Minibinder against an OsmC-like protein: notebook of computed swaps

The target was an OsmC-like protein from Bacillaceae.

Target sequence: MADQQTQKKSALRSIETQSKRTSQFQNEHAIRDFTFTIDEPEKLGGSNEALTPMEYIIGSLNGCFMIVVEMVAKEKELTIEKLDASSSGAIDRRGLFGTADVSPHFQTVTLQVDVTFAEEEVDGEDFIQRVQKRCPAYNLFKDADVKIEVIWNINKEEQA

Starting binder, 65 residues: NMTRRERYREIAKERFEKKFGEIKEIVVVRYKGKFTVYVENKKGNSVTYELRDGKIVVVKEKKKQ

Here is the predicted structure of the unmutated complex.
């Protein structure tokens, strides 16, 4: 009740984009001073000049997760020496094509995160819990009922 | 050839599914020589497994109705 009247600024932040079609299955997007293009492979009717929508979505999962790792590390005064992520997702295209009663988004996603801290003693359980609770993209997948697997390698040996 | 840890992960997932049904979330952690697998379903059931002496053991379990 009083929180609306006493707050100096809204807690919600807008993200806005403008988009236009540039050719078959290709479109250009502007957000702040940045632009990007989305496309499809030629076999699917596009020009193969940019990532597909779902490729941008899974890549954004990696990026968002890695940023939250950095935020939590900074708060805990941990020094990141190395941070890498990889992911894969499975889509049943029959959902998009309307030929089966399945969800059209990712059925499963696996995200692997390799992080090396300078510090030997890290409360790994607390760190992981904070990252996974706060990561917006991760929670978007989780809340959409994507079957999700996260693999954490913390301070692993690089001796190969 | 699959790594020993990948095999243990699959064992944990299979045990969970047999007892609690379809998995919603899996978190695997490798840190300081420990290997743990956390598994959760939509009903709020969860189990944390740990690799000890070549065997996957339950170290924490939460069961909801």
């Amino acid at each position: 009740m009083a929180d609306q009247q006493t707050q100096k600024k809204s807690a919600l932040r807008s993200i806005e984009t403008q988009s236009k079609r540039t050719s078959q299955f290709q479109n250009e997007h502007a957000i702040r001073d940045f632009t990007f293009t989305i496309d499809e492979p030629e076999k699917l009717g596009g020009s193969n000049e940019a990532l597909t929508p779902m490729e941008y979505i899974i890549g954004s999962l990696n990026g968002c997760f890695m940023i939250v790792v950095e935020m939590v590390a900074k708060e805990k005064e941990l020094t990141i020496e190395k941070l890498d992520a990889s992911s894969s997702g499975a889509i049943d295209r029959r959902g998009l094509f309307g030929t089966a009663d399945v969800s059209p988004h990712f059925q499963t996603v696996t995200l692997q995160v390799d992080v090396t801290f300078a510090e030997e003693e890290v409360d790994g359980e607390d760190f992981i819990q904070r990252v996974q609770k706060r990561c917006p993209a991760y929670n978007l997948f989780k809340d959409a009922d994507v079957k999700i697997e996260v693999i954490w390698n913390i301070n692993k040996e690089e001796q190969a | 050839n699959m790594t020993r840890r990948e095999r243990y992960r699959e064992i944990a997932k299979e045990r969970f599914e047999k007892k609690f049904g379809e998995i919603k979330e899996i978190v695997v952690v490798r840190y300081k020589g420990k290997f743990t697998v956390y598994v959760e379903n939509k009903k709020g059931n969860s189990v944390t497994y740990e690799l000890r002496d070549g065997k996957i053991v339950v170290v924490k379990e939460k069961k909801k109705q």

Nothing here was measured in a laboratory: the structures and the effects on binding alike are a model's predictions.

The first candidate carried one swap, E25H, on the binder's first strand. It was predicted to be neutral, so the working design stayed as it was. Glu25 had hydrogen-bonded to the target's Gln132 and Tyr138 and formed a salt bridge with its Lys142, also packing on Lys142 and Ile148. His25 kept only the packing on Lys142. The contacts don't explain why so large a loss cost nothing.

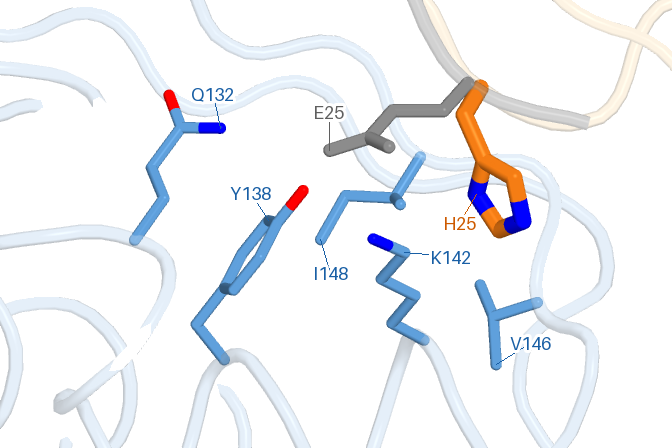
Close-up of E25H, with the old side chain in gray, the new one in orange and the target's Gln132, Tyr138, Lys142, Val146 and Ile148 in blue. Dashes in these pictures mark polar contacts in a single prediction; the text goes by what most predictions agree on, which may be fewer bonds.

Next came I26W, one position along the same strand. This candidate scored far below the working design, and Ile26 was kept. Both residues made backbone hydrogen bonds to the target's Ile148 and Val150 and packed on its Glu149. Trp26 even added a hydrogen bond to Glu149, while the binder's Lys42 lost its packing on Asp145. The contact list doesn't account for so large a drop; the sheer size of tryptophan may be the problem.

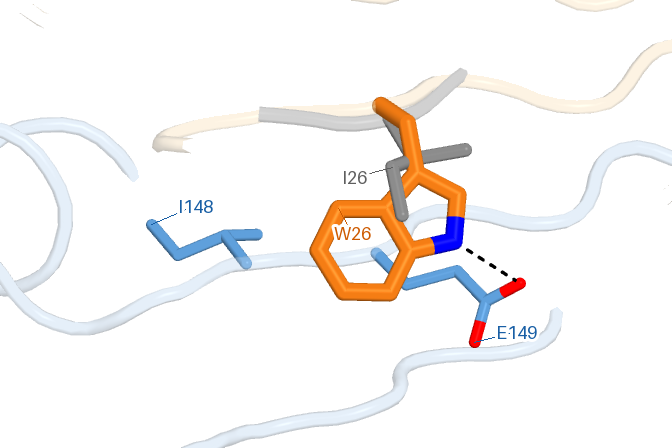
Close-up of I26W beside the target's Ile148 and Glu149.

The swap Y31Q was tried near the end of the first strand. The model called it more likely to bind, and Gln31 entered the working design. Tyr31 had hydrogen-bonded to the backbone of the target's Glu120 and Val122 and packed on Val122 and Ile154. Gln31 kept the bond to Val122's backbone and the packing on Ile154, and the binder's Arg30 gained a hydrogen bond to Asn153. Perhaps a smaller side chain that is still polar suits this edge better than a bulky ring.

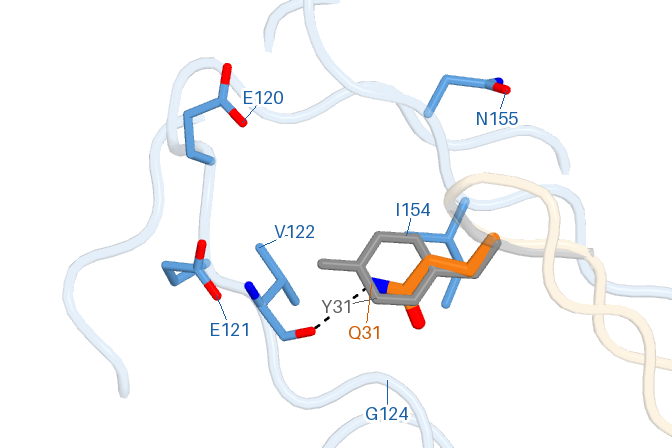
Close-up of Y31Q with the target's Glu120, Glu121, Val122, Gly124, Ile154 and Asn155.

K24E/I26V/K32L changed two strand residues and one in the loop that follows. Together they were predicted to be neutral, and none was adopted. Lys24 had paired with the target's Asp145; Glu24 put a like charge near it, though the backbone bond to Ile148 held. Val26 kept all of Ile26's contacts. Leu32 gave up a salt bridge with Glu121 and a hydrogen bond to Glu120's backbone, and packed on Lys156 instead. A new salt bridge between the binder's Glu40 and the target's Lys142 may have offset some of the lost charge pairing.

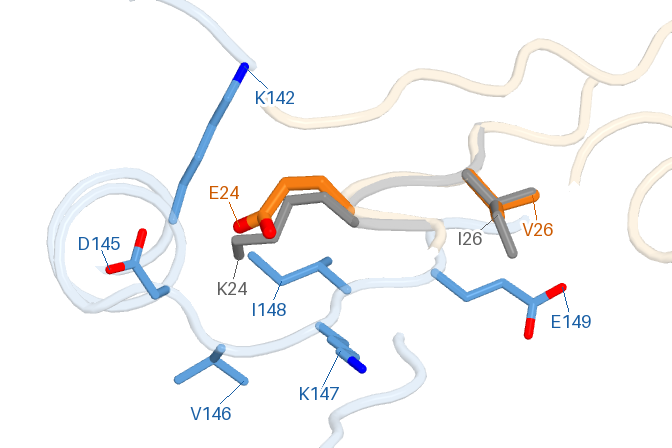
Close-up of K24E and I26V with the target's Lys142, Asp145, Val146, Lys147, Ile148 and Glu149.

R5Y altered the first helix. By the model this candidate was no more and no less likely to bind, and the working design kept Arg5. Neither residue had a steady contact with the target, which fits the flat result. Elsewhere, Glu25 gained packing on Ile148 and Arg30 lost its bond to Asn153.

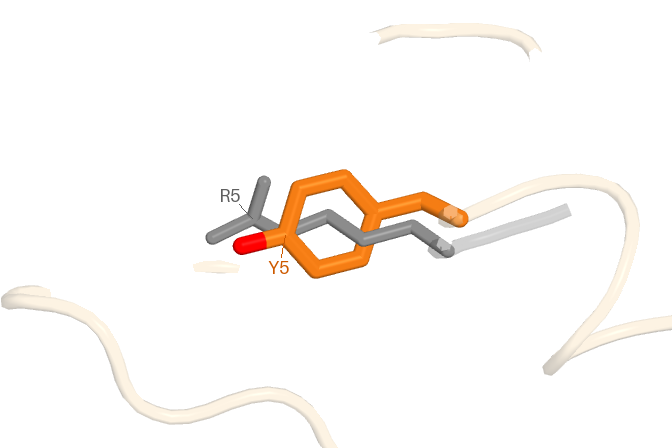
Close-up of R5Y, where no target residue is near enough to be drawn.

N1D placed a negative charge at the binder's first residue. Its predicted effect was nil, and Asn1 stayed. Neither side chain reached the target steadily, so the swap had little to act on directly.

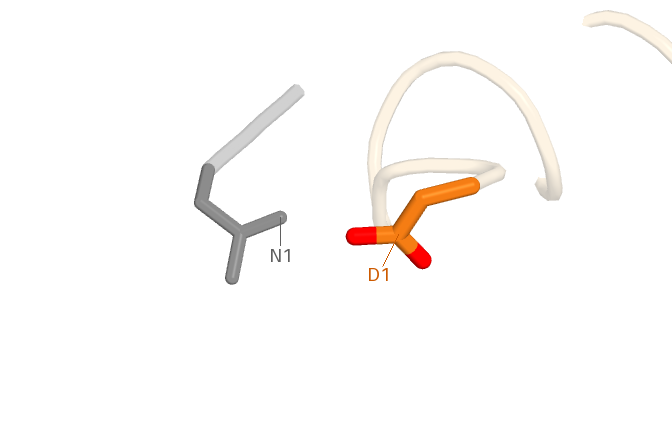
Close-up of N1D, with the old binder laid onto the new pose and no target residue near enough to be drawn.

I56V trimmed a residue on the binder's fourth strand. It scored level with the working design, which was left unchanged. Position 56 made no steady target contact before or after, and isoleucine and valine are both greasy and similar in size, so a small effect is unsurprising.

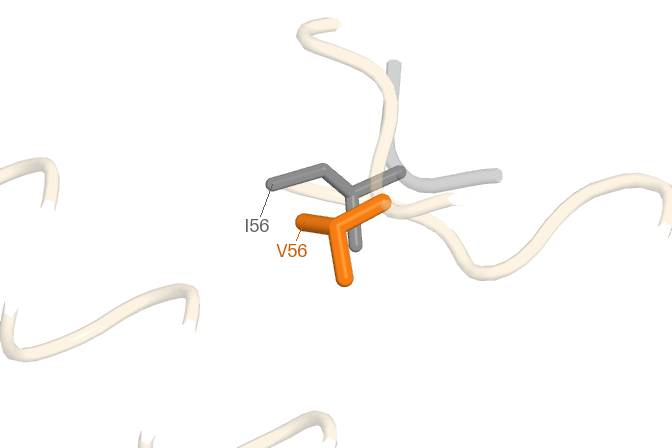
Close-up of I56V, where no target residue is near enough to be drawn.

R9H/E25Q/V27A combined a helix swap with two on the first strand. The set was predicted to be strongly deleterious and was dropped. Arg9 lost its salt bridge with the target's Glu149, and Glu25 lost its salt bridge with Lys142 and its hydrogen bond to Tyr138. Position 27 made only slight contacts either way. Around them, Lys24's backbone bond to Ile148, Val29's packing on Trp152 and Arg30's bond to Asn153 also disappeared. Losing two charge pairs at once may have contributed, but the three swaps can't be separated.

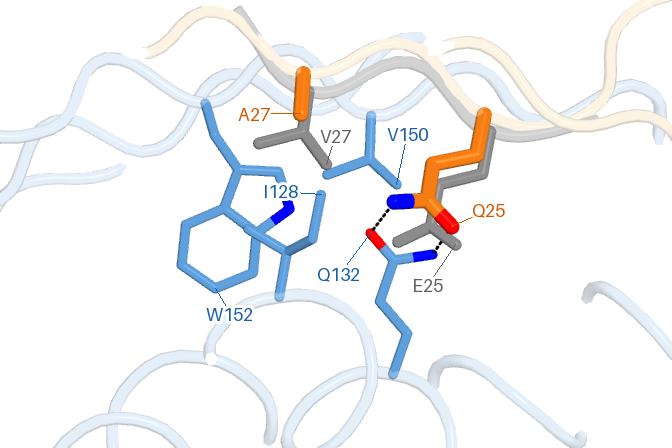
Close-up of E25Q and V27A, with the old binder laid onto the new pose and the target's Ile128, Gln132, Val150 and Trp152.

K24Y returned to the start of the first strand. The model predicted no real change, and Lys24 remained. Its salt bridge with Asp145 was lost, but Tyr24 packed on Lys142 and Asp145 and hydrogen-bonded to Lys142's backbone. The strand's own backbone bond to Ile148 persisted, and the binder's Glu40 paired with Lys142. The new contacts plausibly made up for the lost charge pair.

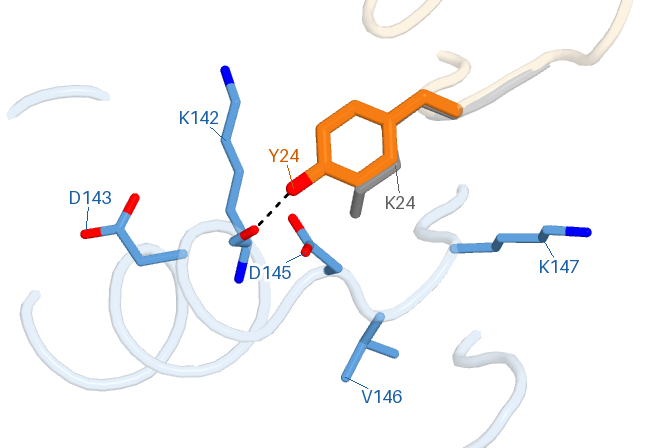
Close-up of K24Y with the target's Lys142, Asp143, Asp145, Val146 and Lys147.

E25D/V27T/V28T changed three neighbors on the first strand. This candidate was predicted to impair binding, and the working design stood. Asp25 kept the salt bridge with Lys142 but lost the bond to Tyr138. Thr27 gained a hydrogen bond to Gln132, and Thr28 retained its backbone bonds to Val150 and Trp152 and its packing on Ile151. The binder's Lys13 and Glu40 even gained salt bridges, with Glu149 and Lys142. The contacts therefore don't explain the decline, and no single swap can be blamed.

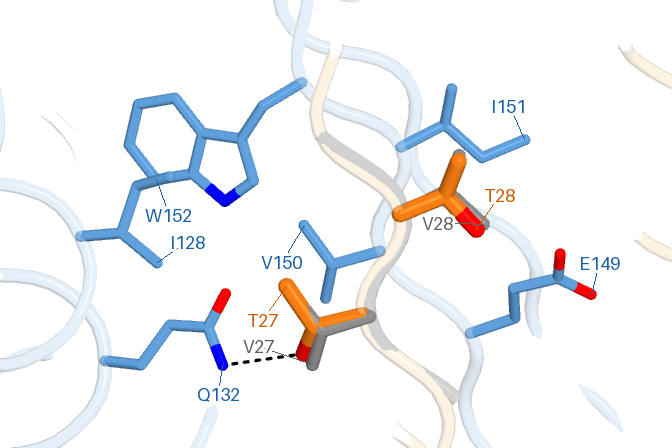
Close-up of V27T and V28T with the target's Ile128, Gln132, Glu149, Val150, Ile151 and Trp152.

V28I tested a larger greasy residue at position 28. It was predicted to be neutral and was not carried forward. Ile28 kept the backbone bonds to Val150 and Trp152 and the packing on Ile151, and reached Glu149 as well; neighboring Val27 gained packing on Val150. The extra contact brought no predicted benefit, perhaps because valine already covered the greasy surface there.

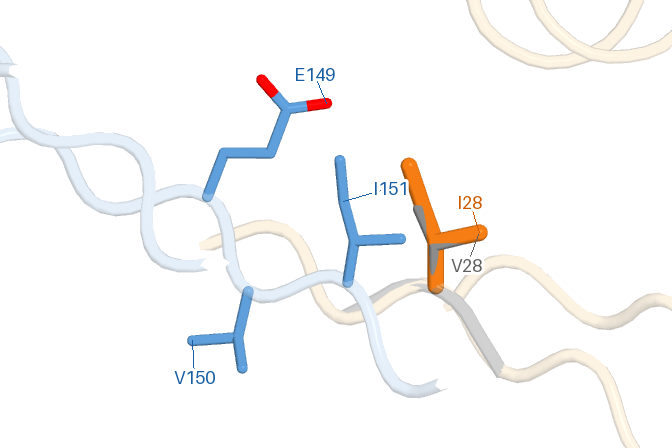
Close-up of V28I with the target's Glu149, Val150 and Ile151.

V29F/K32Q/K42Q put an aromatic ring on the strand and removed two loop charges. The trio ranked about even with the working design, which did not change. Phe29 traded packing on Trp152 for Gly124, Glu125 and Ile154, keeping Ile128. Gln32 and Gln42 lost salt bridges with Glu121 and Asp145. Gln31 gained a bond to Gly124's backbone, and the binder's Lys34 paired with Glu125. These gains may have balanced the losses.

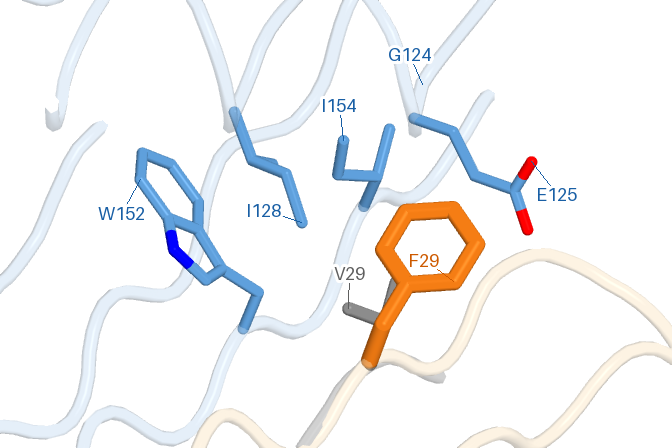
Close-up of V29F with the target's Gly124, Glu125, Ile128, Trp152 and Ile154.

K13A/E25D/I26L joined a helix swap to two strand swaps. The result was predicted to be deleterious, so all three were set aside. Ala13 lost a slight contact with Glu149. Asp25 kept its bond to Tyr138 and salt bridge with Lys142, and Leu26 kept every contact of Ile26. Lys24, however, lost its backbone bond to Ile148, despite new packing on Lys142 and a Glu40 salt bridge there. That lost strand pairing may have mattered, though the cause stays open.

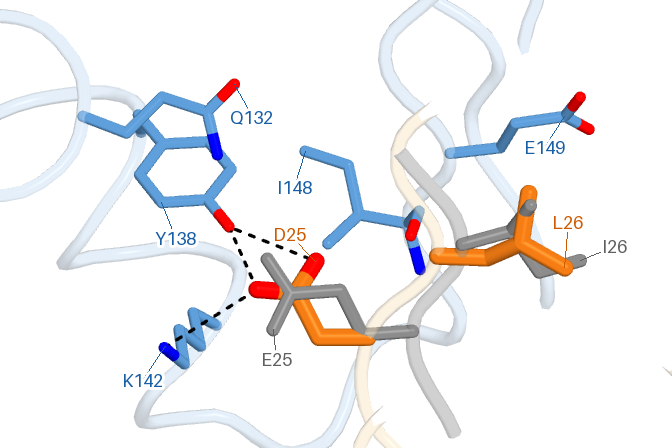
Close-up of E25D and I26L with the target's Gln132, Tyr138, Lys142, Ile148 and Glu149.

R9L/I26L/Q31N mixed one helix swap with two on the strand. The model saw no meaningful difference, and the working design carried on unaltered. Leu9 lost the salt bridge with Glu149, leaving a slight touch. Leu26 and Asn31 reproduced the contacts of Ile26 and Gln31. The binder's Lys32 exchanged its salt bridge with Glu121 for a backbone bond to Ile154. Asparagine is shorter than glutamine but equally uncharged and polar, which may be why the contacts at 31 survived.

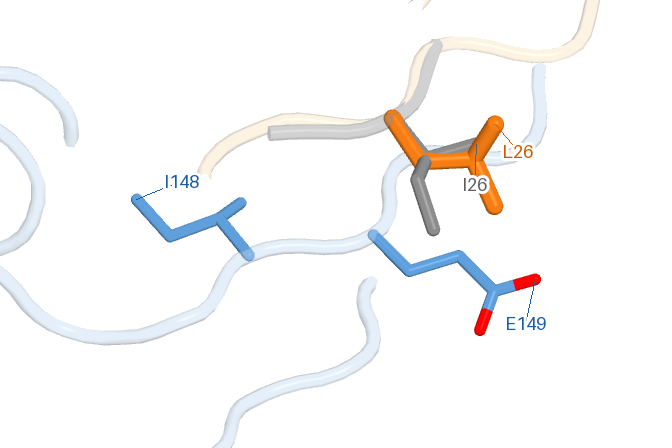
Close-up of I26L with the target's Ile148 and Glu149.

K24R kept a positive charge at position 24. Its predicted effect was neutral, and Lys24 stayed. Arg24 lost the salt bridge with Asp145 but packed on Lys142, and the backbone bond to Ile148 held. Glu40 again paired with Lys142, which may have helped to compensate.

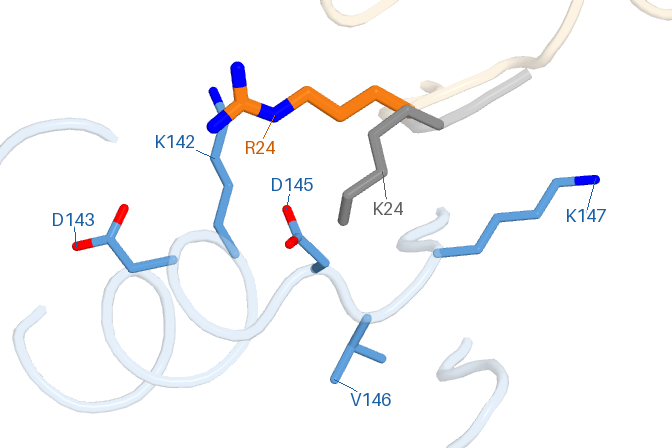
Close-up of K24R with the target's Lys142, Asp143, Asp145, Val146 and Lys147.

K24F replaced that charge with a greasy ring. This one also scored about level, and was not adopted. Phe24 packed on Lys142, Asp145 and Lys147 in place of the salt bridge, with the backbone bond to Ile148 intact and Glu40 paired with Lys142. Broader packing may have made up for the missing charge.

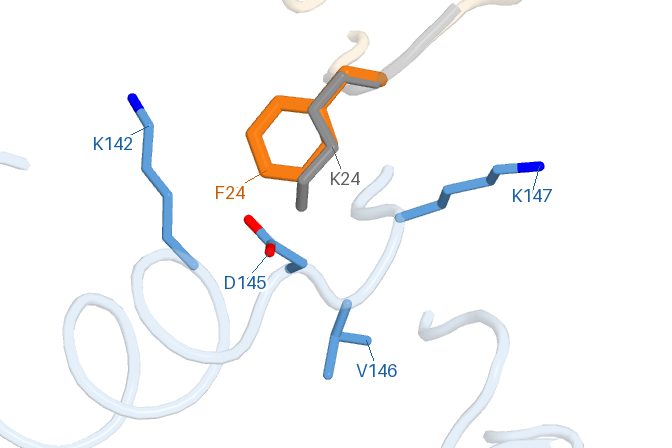
Close-up of K24F with the target's Lys142, Asp145, Val146 and Lys147.

K24A/R30F/K42G removed three positive charges. Even so, the set was predicted to be neutral, and the working design kept all three residues. Ala24 and Gly42 both gave up salt bridges with Asp145. Phe30 lost the bond to Asn153 but packed on it and on Ile151, while the backbone bonds at 24 and 30 remained. The preserved strand pairing may be what held the prediction steady.

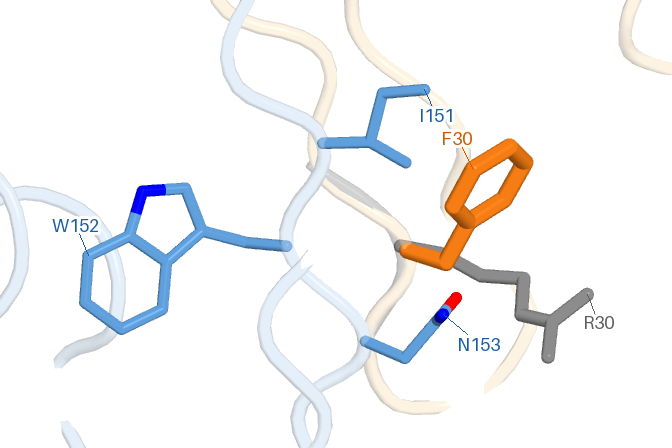
Close-up of R30F with the target's Ile151, Trp152 and Asn153.

M2N/R5Y/V28A paired two helix swaps with a smaller residue on the strand. The model rated this candidate more likely to bind, and all three swaps joined the working design. Residues 2 and 5 had no steady target contact before or after. Ala28 kept the backbone bonds to Val150 and Trp152 but lost the packing on Ile151, which Arg9 took over. Lys13 gained a salt bridge with Glu149, while the binder's Glu10 came near that same negative residue. The smaller Ala28 may have left room for Arg9. R5Y had been neutral alone; M2N and V28A were never isolated, so the credit remains shared.

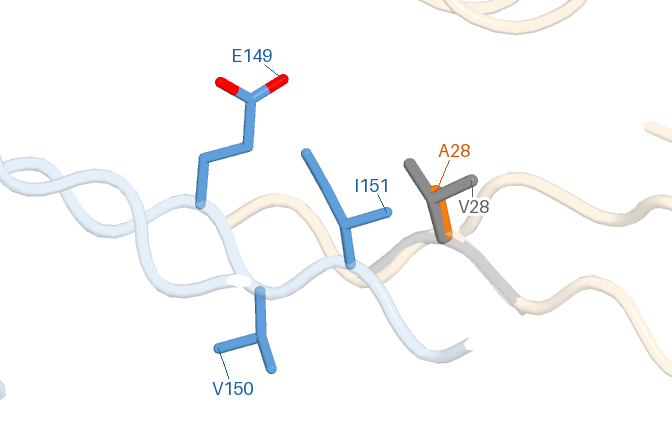
Close-up of V28A with the target's Glu149, Val150 and Ile151.

That candidate was the overall best, predicted to be far more likely to bind than the start. It differs from it by M2N, R5Y, V28A and Y31Q.

Final binder: NNTRYERYREIAKERFEKKFGEIKEIVAVRQKGKFTVYVENKKGNSVTYELRDGKIVVVKEKKKQ

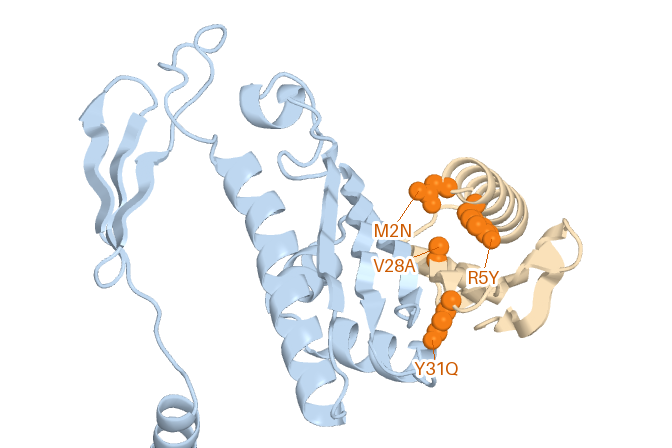
The whole final complex, target pale blue and binder pale orange, with the side chains that differ from the start as orange spheres.

What this target wants, as far as the predictions go, is a strand laid along its own 148–154 stretch. Binder residues 24, 26, 28 and 30 carry that pairing through their backbones, and the predictions favor keeping it. Position 26 favors a mid-sized greasy side chain: isoleucine served well, valine and leucine appeared in neutral sets, and tryptophan is the one to avoid. Position 28 tolerated isoleucine, and alanine sat in an improved set; threonine appeared only in a worse one, with its role unresolved. Position 31 favors a compact polar residue, with glutamine predicted to beat tyrosine.

Position 24 is permissive, accepting charged, aromatic and small side chains while its backbone bond held. Positive residues at 9, 13, 32 and 42 can answer the target's Glu149, Glu121 and Asp145, but neutral sets without some of these charges suggest that no single pair is essential. At 25, glutamate is a reasonable default: histidine was neutral alone, while aspartate and glutamine occurred only in worse sets. Changes at 27 also came only in such sets, so valine is the cautious choice. Positions 1, 5 and 56, away from the contacts, offered little when changed alone.